# Engineering a nanobody against IscA

The starting design is a 118-residue nanobody modelled against a short helix and nearby loops of IscA, an Fe-S cluster assembly iron-binding protein from Micrococcales.

Target sequence: MLEPTSVREALASVEPGKQVRVQAALVTEDDVPFLCDSVEDSDPEQCSDPKVEIVGAPIEELGLTERSGELTGEVDIVTTIDDQTATFVGLGSETTTREPP

Starting nanobody: QVKLEESGGGLVQAGGSLRLSCAASGSVSSIGVVGWFRQAPGKEREFVADIFRRRDLTYYADSVKGRFTIYRDNYKNTVYLQMNSLKPEDTAVYYCNAILRNDLGDYWGQGTQVTVSS

This is the structural model for those sequences.
């Protein structure tokens, strides 16, 4: 089970093909989904930088809420990051606990 | 392990410029990102700018885009924040931050005061 990271941490450790688990906000901007660590207080809500576009995510299965024509919510997902684009791999764990005893 | 030392803060009139420096020592080859954050009295610390080791990708808070430039000197292990067109709203303690590629958690400098008078 991968340890969860922020978007900033994930971007700091990018390696080709490396899976990284990200707990972050997901916000669509003009129907393009982005991951970020914080959301600006705007209408519609927008990701604060650093942000990364995510592709291949099952948007309708992530429990997002529609507001002002855009989707928003918090996600826990596994991705690979290439350049400035994250590719969805799978759902993360519901637990963020330490290693088992 | 990384140690960060900030310098370059001071008092400047609105419209002026300052350049902050963040010198890194220790395990500098492990640094994945260096960034600047700032905190005004009674406010939460806020992101200002990042520079990532990979391809020198940079990101800026909206409030500083076009006025601040972050860049790295590859030979001095130093990251700079060039702050132009300073406003009184930029008054804060500026902190350098680094995250290592193989370590969760981050390293902080001691902070440097920037005061912009009107």
């Amino acid at each position: 089970m991968l340890e969860p990271t922020s978007v900033r941490e994930a971007l700091a450790s990018v390696e080709p093909g490396k899976q990284v688990r990200v707990q972050a906000a997901l916000v669509t901007e003009d129907d393009v989904p982005f991951l970020c660590d914080s959301v600006e207080d705007s209408d519609p809500e927008q990701c604060s930088d650093p942000k990364v576009e995510i592709v291949g995510a099952p948007i309708e299965e992530l429990g997002l809420t529609e507001r002002s024509g855009e989707l928003t919510g918090e996600v826990d997902i596994v991705t690979t990051i290439d350049d400035q684009t994250a590719t969805f791999v799978g759902l993360g764990s519901e637990t963020t606990t330490r290693e088992p005893p | 392990q990384v140690k960060l030392e900030e310098s370059g803060g001071g008092l400047v009139q609105a419209g002026g410029s300052l350049r902050l420096s963040c010198a890194a020592s220790g395990s500098v080859s492990s640094i994945g990102v260096v960034g600047w954050f700032r905190q005004a009295p009674g406010k939460e610390r806020e992101f200002v700018a990042d520079i990532f080791r990979r391809r020198d990708l940079t990101y800026y808070a909206d409030s500083v885009k076009g006025r601040f430039t972050i860049y790295r000197d590859n030979y001095k292990n130093t990251v700079y924040l060039q702050m132009n067109s300073l406003k009184p709203e930029d008054t804060a303690v500026y902190y350098c931050n680094a995250i290592l590629r193989n370590d969760l958690g981050d390293y902080w400098g001691q902070g440097t005061q920037v005061t912009v008078s009107s």

Numbering is sequential along each chain, not by antibody convention. The nanobody surrounds target R8 with a salt bridge from D50, a hydrogen bond from N97 and packing from F37 and I99. Its V33, F52 and I99 cover target A12, while L57 and Y59 reach the target's loops.

All structures and effects described here are computed, not measured. Each mutant is compared with the parent sequence, the best design so far, and substitutions always belong to the nanobody.

## F52S/R101Q

Predicted affinity decreases with F52S/R101Q. F52 lies against target L11 and A12, whereas R101 only grazes the helix. Serine probably leaves that hydrophobic patch uncovered, although the mutant cannot be placed reliably and neither substitution is tested alone.

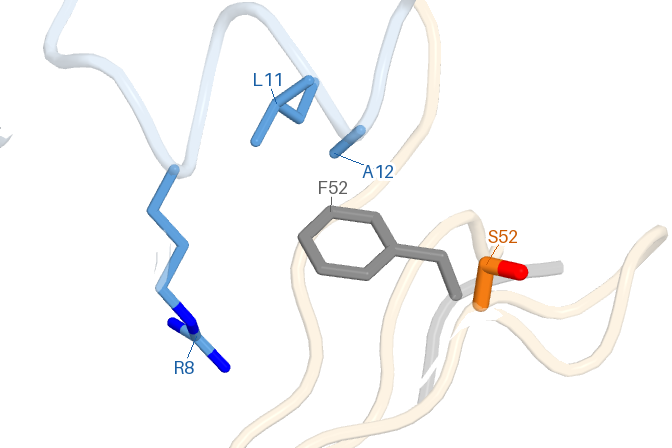
F52S overlaid on the parent pose, with the old side chain gray, the new one orange and target R8, L11 and A12 blue. In every panel, a dashed line is a polar contact in that particular model; the text follows the consensus of the predictions, so the two can differ.

## D50E/L57F

The D50E/L57F mutant is inferior by the score. Glutamate lengthens the side chain paired with target R8, and phenylalanine adds bulk beside target Q84. Either could disturb the fit, but no dependable model shows how.

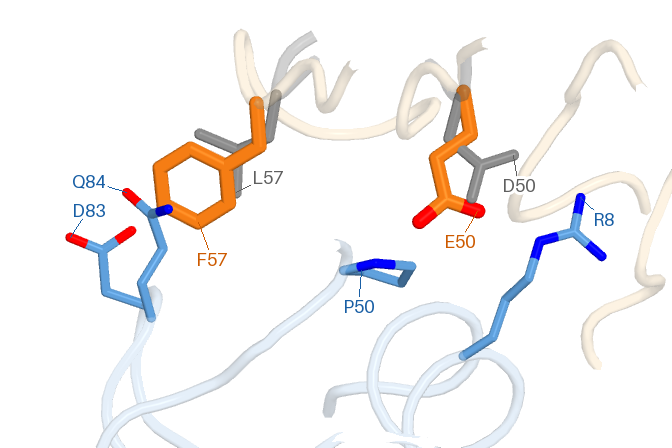
D50E and L57F overlaid near target R8, P50, D83 and Q84.

## I99L/L104F

With I99L/L104F, the modelled interaction gets stronger. L99 retains packing against target R8 and E9 but gives up A12. Position 104 leaves target E3 for T5, E9 and S13, suggesting that a broad ring suits this side of the helix. Nanobody Y59 also gains contact with target L11 and a hydrogen bond to the target K51 backbone. Both substitutions are kept.

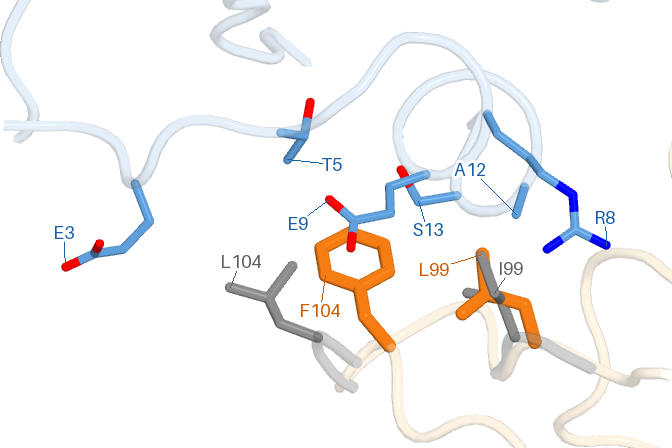
I99L and L104F with target E3, T5, R8, E9, A12 and S13.

## D106E

D106E is computed to be favorable and joins the parent sequence. Aspartate has no persistent target contact, while the longer glutamate just reaches target R8. Bringing opposite charges closer may explain the gain.

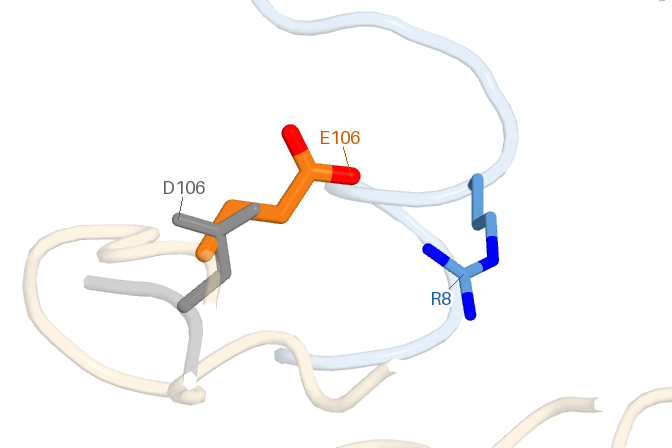
D106E beside target R8.

## G32L

G32L is predicted to be strongly deleterious. Glycine only brushes target A12, and the mutant has no reliable placement. Leucine may crowd the helix or distort a CDR1 conformation that depends on glycine's flexibility.

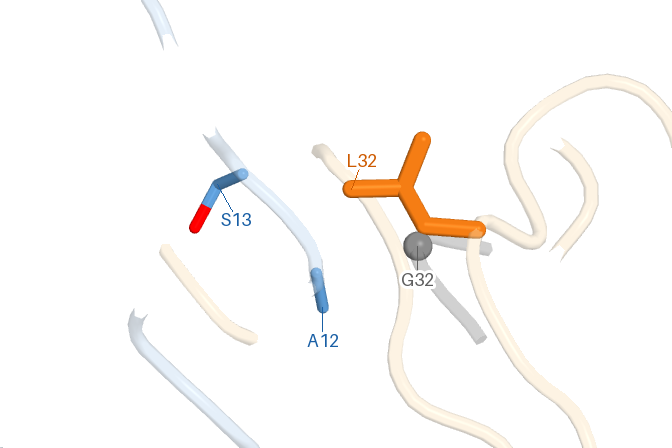
G32L beside target A12 and S13.

## F52M/N97Q

Predicted affinity decreases sharply for F52M/N97Q. In the parent sequence, F52 contacts target R8, L11 and A12, and N97 hydrogen-bonds to that arginine. Losing the flat ring or lengthening the amide could undo this arrangement, though the new contacts are uncertain.

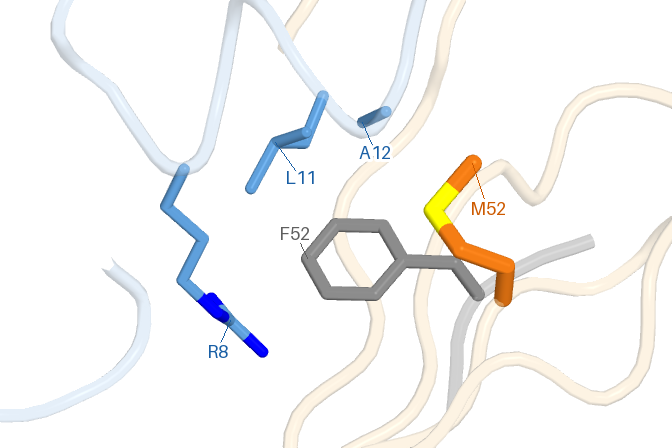
F52M overlaid near target R8, L11 and A12.

## V33E/F52Y/Y59T

V33E/F52Y/Y59T is far inferior by the score. No trustworthy pose emerges, but threonine is probably too short to replace Y59, which packs against target L11, D49 and P50 and hydrogen-bonds to K51 and Q84. V33E also puts a charge beside the nonpolar target A12. The part played by F52Y cannot be separated.

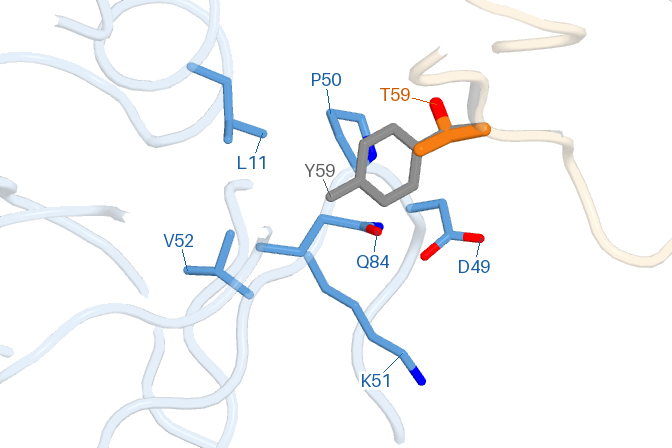
Y59T overlaid near target L11, D49, P50, K51 and Q84.

## V33W/N97Q/E106D

The modelled interaction gets much weaker with V33W/N97Q/E106D. Tryptophan may overfill the space at target A12, while the other substitutions alter the reach of two side chains near target R8. These explanations rest on the old contacts, since the mutant's position is unresolved.

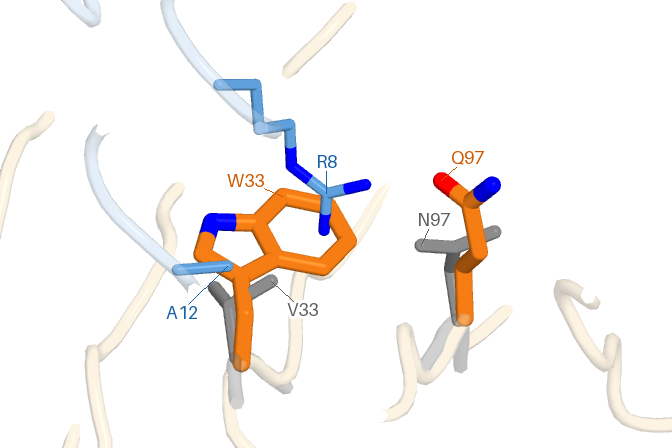
V33W and N97Q overlaid near target R8 and A12.

## G32N/F52V/R55Y

G32N/F52V/R55Y is computed to be highly unfavorable. G32 and R55 make only glancing contact with target A12 and D83, respectively, whereas F52 rests against the helix. Loss of its ring is a plausible cause, as is loss of glycine, but no credible pose distinguishes them.

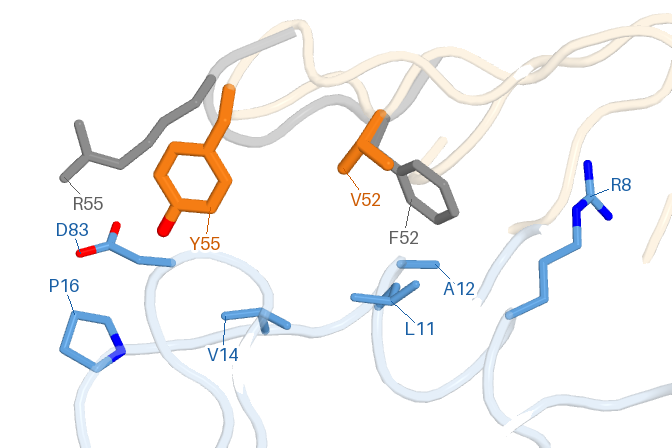
F52V and R55Y overlaid near target L11, A12, V14 and D83.

## V33I

V33I alone greatly decreases predicted affinity. Valine packs against target A12, and with just one more methylene group the nanobody no longer docks convincingly. This suggests a tight space in which even a conservative substitution is too large.

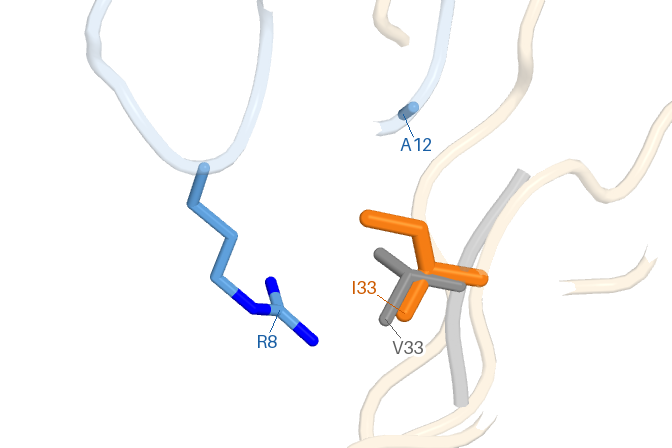
V33I beside target R8 and A12.

## L99Y/F104K

The L99Y/F104K pair is predicted to be severely deleterious. Tyrosine may be too bulky for leucine's place against target R8 and E9. Lysine could attract target E9, but sacrifices the ring lying across T5, E9 and S13. The mutant's own contacts remain undetermined.

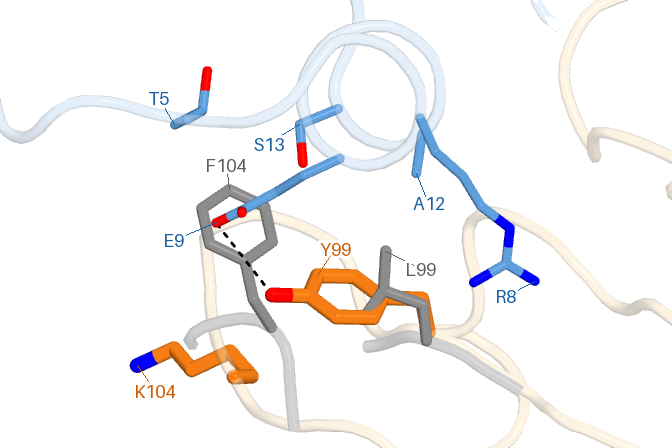
L99Y and F104K with target T5, R8, E9 and S13.

## F52Y/G105A

F52Y/G105A is superior by the score, and both substitutions are carried forward. Y52 still covers target L11 and A12, while position 105 has no lasting target contact before or after. Target R8 loses packing from nanobody positions 50 and 52 but gains a salt bridge to E106. That rearrangement may supply the benefit, though neither substitution can be credited alone.

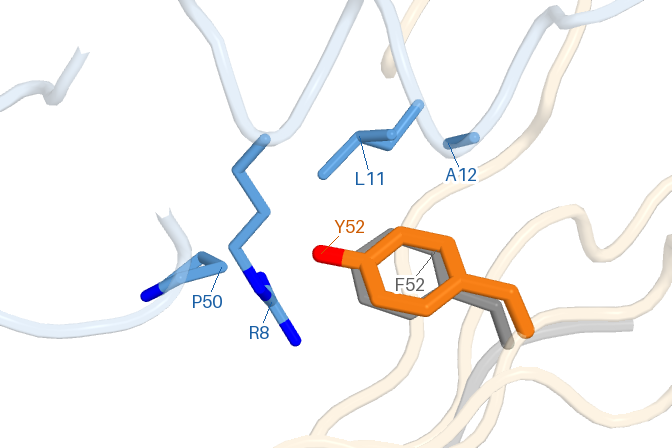
F52Y with target R8, L11, A12 and P50.

## R54I/L57S/F104D

R54I/L57S/F104D makes the modelled interaction much weaker. I54 keeps contact with target V14 but loses arginine's packing on P16 and salt bridge to D82, and S57 scarcely reaches target Q84. D104 places a negative charge beside target E9, where repulsion is likely. Nanobody Y59 and K65 also lose their hold on target D49.

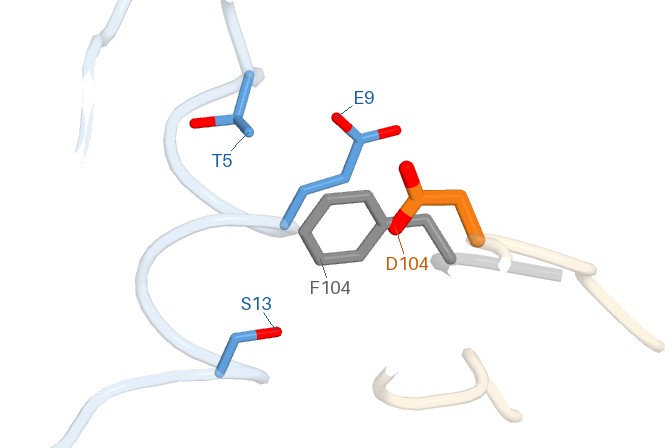
F104D with target T5, E9 and S13.

## Y52H/R54I/L57I

A large decrease in predicted affinity follows Y52H/R54I/L57I. H52 only skims target L11, A12 and V14, I54 has no stable partner, and I57 exchanges target Q84 for a faint touch on V14. The nanobody shifts, losing the salt bridge from R55 to target D83 and the bond from Y59 to the target K51 backbone. Poorer CDR2 packing may thus unsettle neighboring contacts.

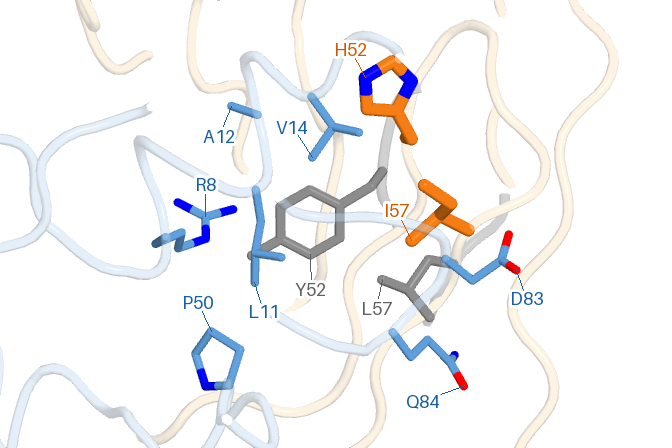
Y52H and L57I with target L11, A12, V14 and Q84.

## L57I/L99P

By the score, L57I/L99P is far inferior. Proline may bend CDR3 and remove leucine's packing against target R8 and E9, while isoleucine branches differently beside target Q84. Without a settled pose, both remain possible causes.

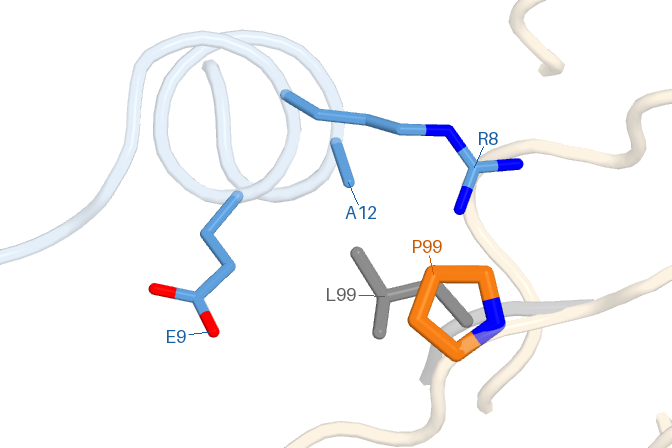
L99P overlaid near target R8, E9 and A12.

## Y52A/L57I

Y52A/L57I is computed to be very unfavorable. The complex cannot be modelled with confidence, but alanine is unlikely to cover target L11 and A12 as tyrosine does. L57I, shared with the two preceding mutants, may also contribute.

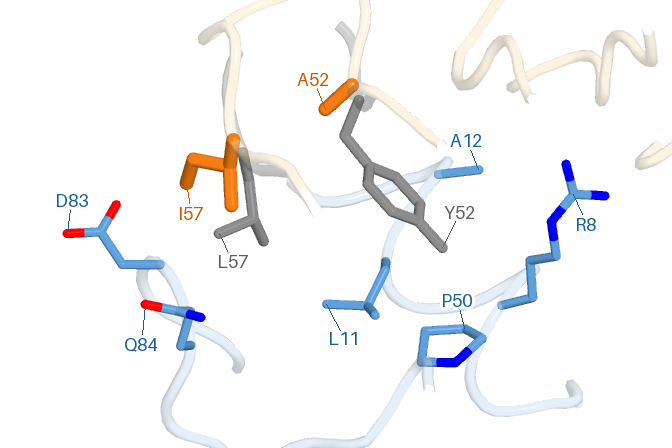
Y52A and L57I overlaid near target L11, A12 and Q84.

## D50T/Y52F/R54Y

For D50T/Y52F/R54Y, predicted affinity decreases steeply. The substitutions remove the charges that pair D50 with target R8 and R54 with target D82. Because phenylalanine serves at position 52 in earlier designs, these losses are the likelier explanation, although the new geometry is unknown.

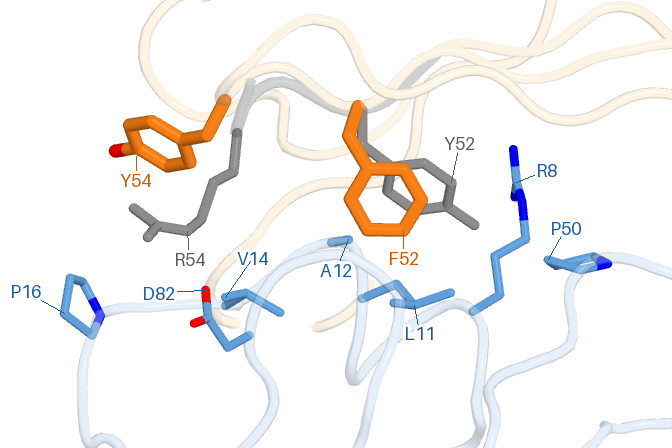
Y52F and R54Y overlaid near target L11, A12, V14, P16 and D82.

## R54A/L57W/F104Y

R54A/L57W/F104Y is predicted to be beneficial and is retained. Where leucine meets only target Q84, W57 spreads over L11, V14, I81, D83 and Q84. Y104 preserves the ring's packing and adds a hydrogen bond to target S13. A54 still touches target V14 but gives up P16 and the D82 salt bridge. The added contacts plausibly outweigh that loss, though their individual shares are unknown.

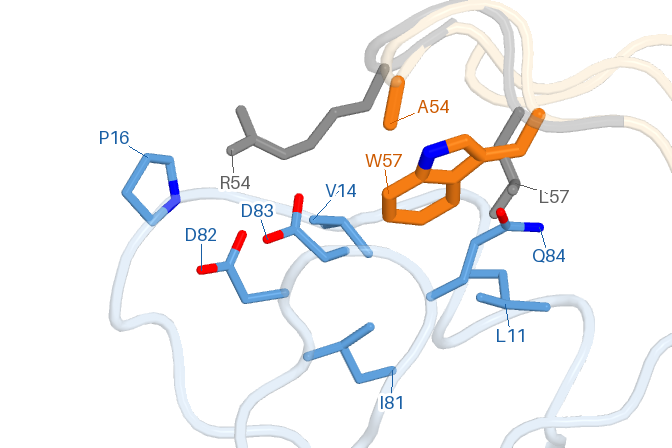
R54A and L57W with target L11, V14, I81, D82, D83 and Q84.

## The combined design: F52Y/R54A/L57W/I99L/L104Y/G105A/D106E

This last mutant is the best overall, far superior to the starting design by the score, with a confidently predicted interface.

Final sequence: QVKLEESGGGLVQAGGSLRLSCAASGSVSSIGVVGWFRQAPGKEREFVADIYRARDWTYYADSVKGRFTIYRDNYKNTVYLQMNSLKPEDTAVYYCNALLRNDYAEYWGQGTQVTVSS

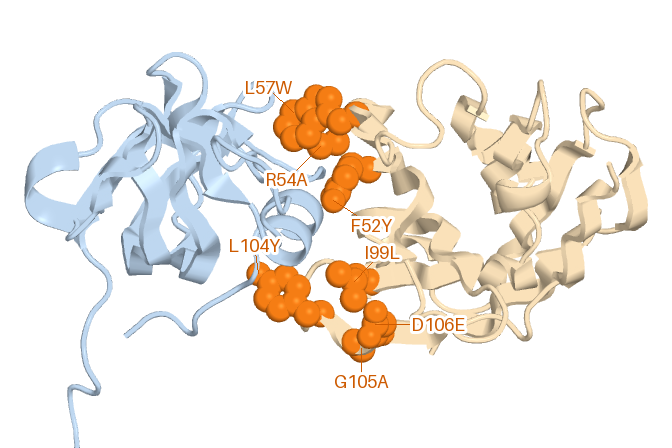
The final complex, with the target pale blue, the nanobody pale orange and side chains that differ from the start as orange spheres.

## What the predictions favor against IscA

The predictions favor enclosing target R8 with an acid at nanobody position 50, a short amide at 97 and hydrophobic packing from F37 and L99. Glutamate is preferred to aspartate at 106, although its salt bridge is not evident in the final model.

Aromatic side chains carry much of the remaining interface. Tyrosine or phenylalanine at 52 covers target L11 and A12, and tryptophan at 57 reaches the hydrophobic target residues L11, V14 and I81. Tyrosines at 59 and 104 combine packing with hydrogen bonds.

The clearest changes to avoid are enlargements of nanobody G32 and V33 beside target A12, where single substitutions are computed to be very costly. On the less direct evidence of combined substitutions, the predictions also disfavor smaller or nonaromatic residues at 52 and 59, glutamine at 97, proline or tyrosine at 99, and a charge of either sign in place of the ring at 104.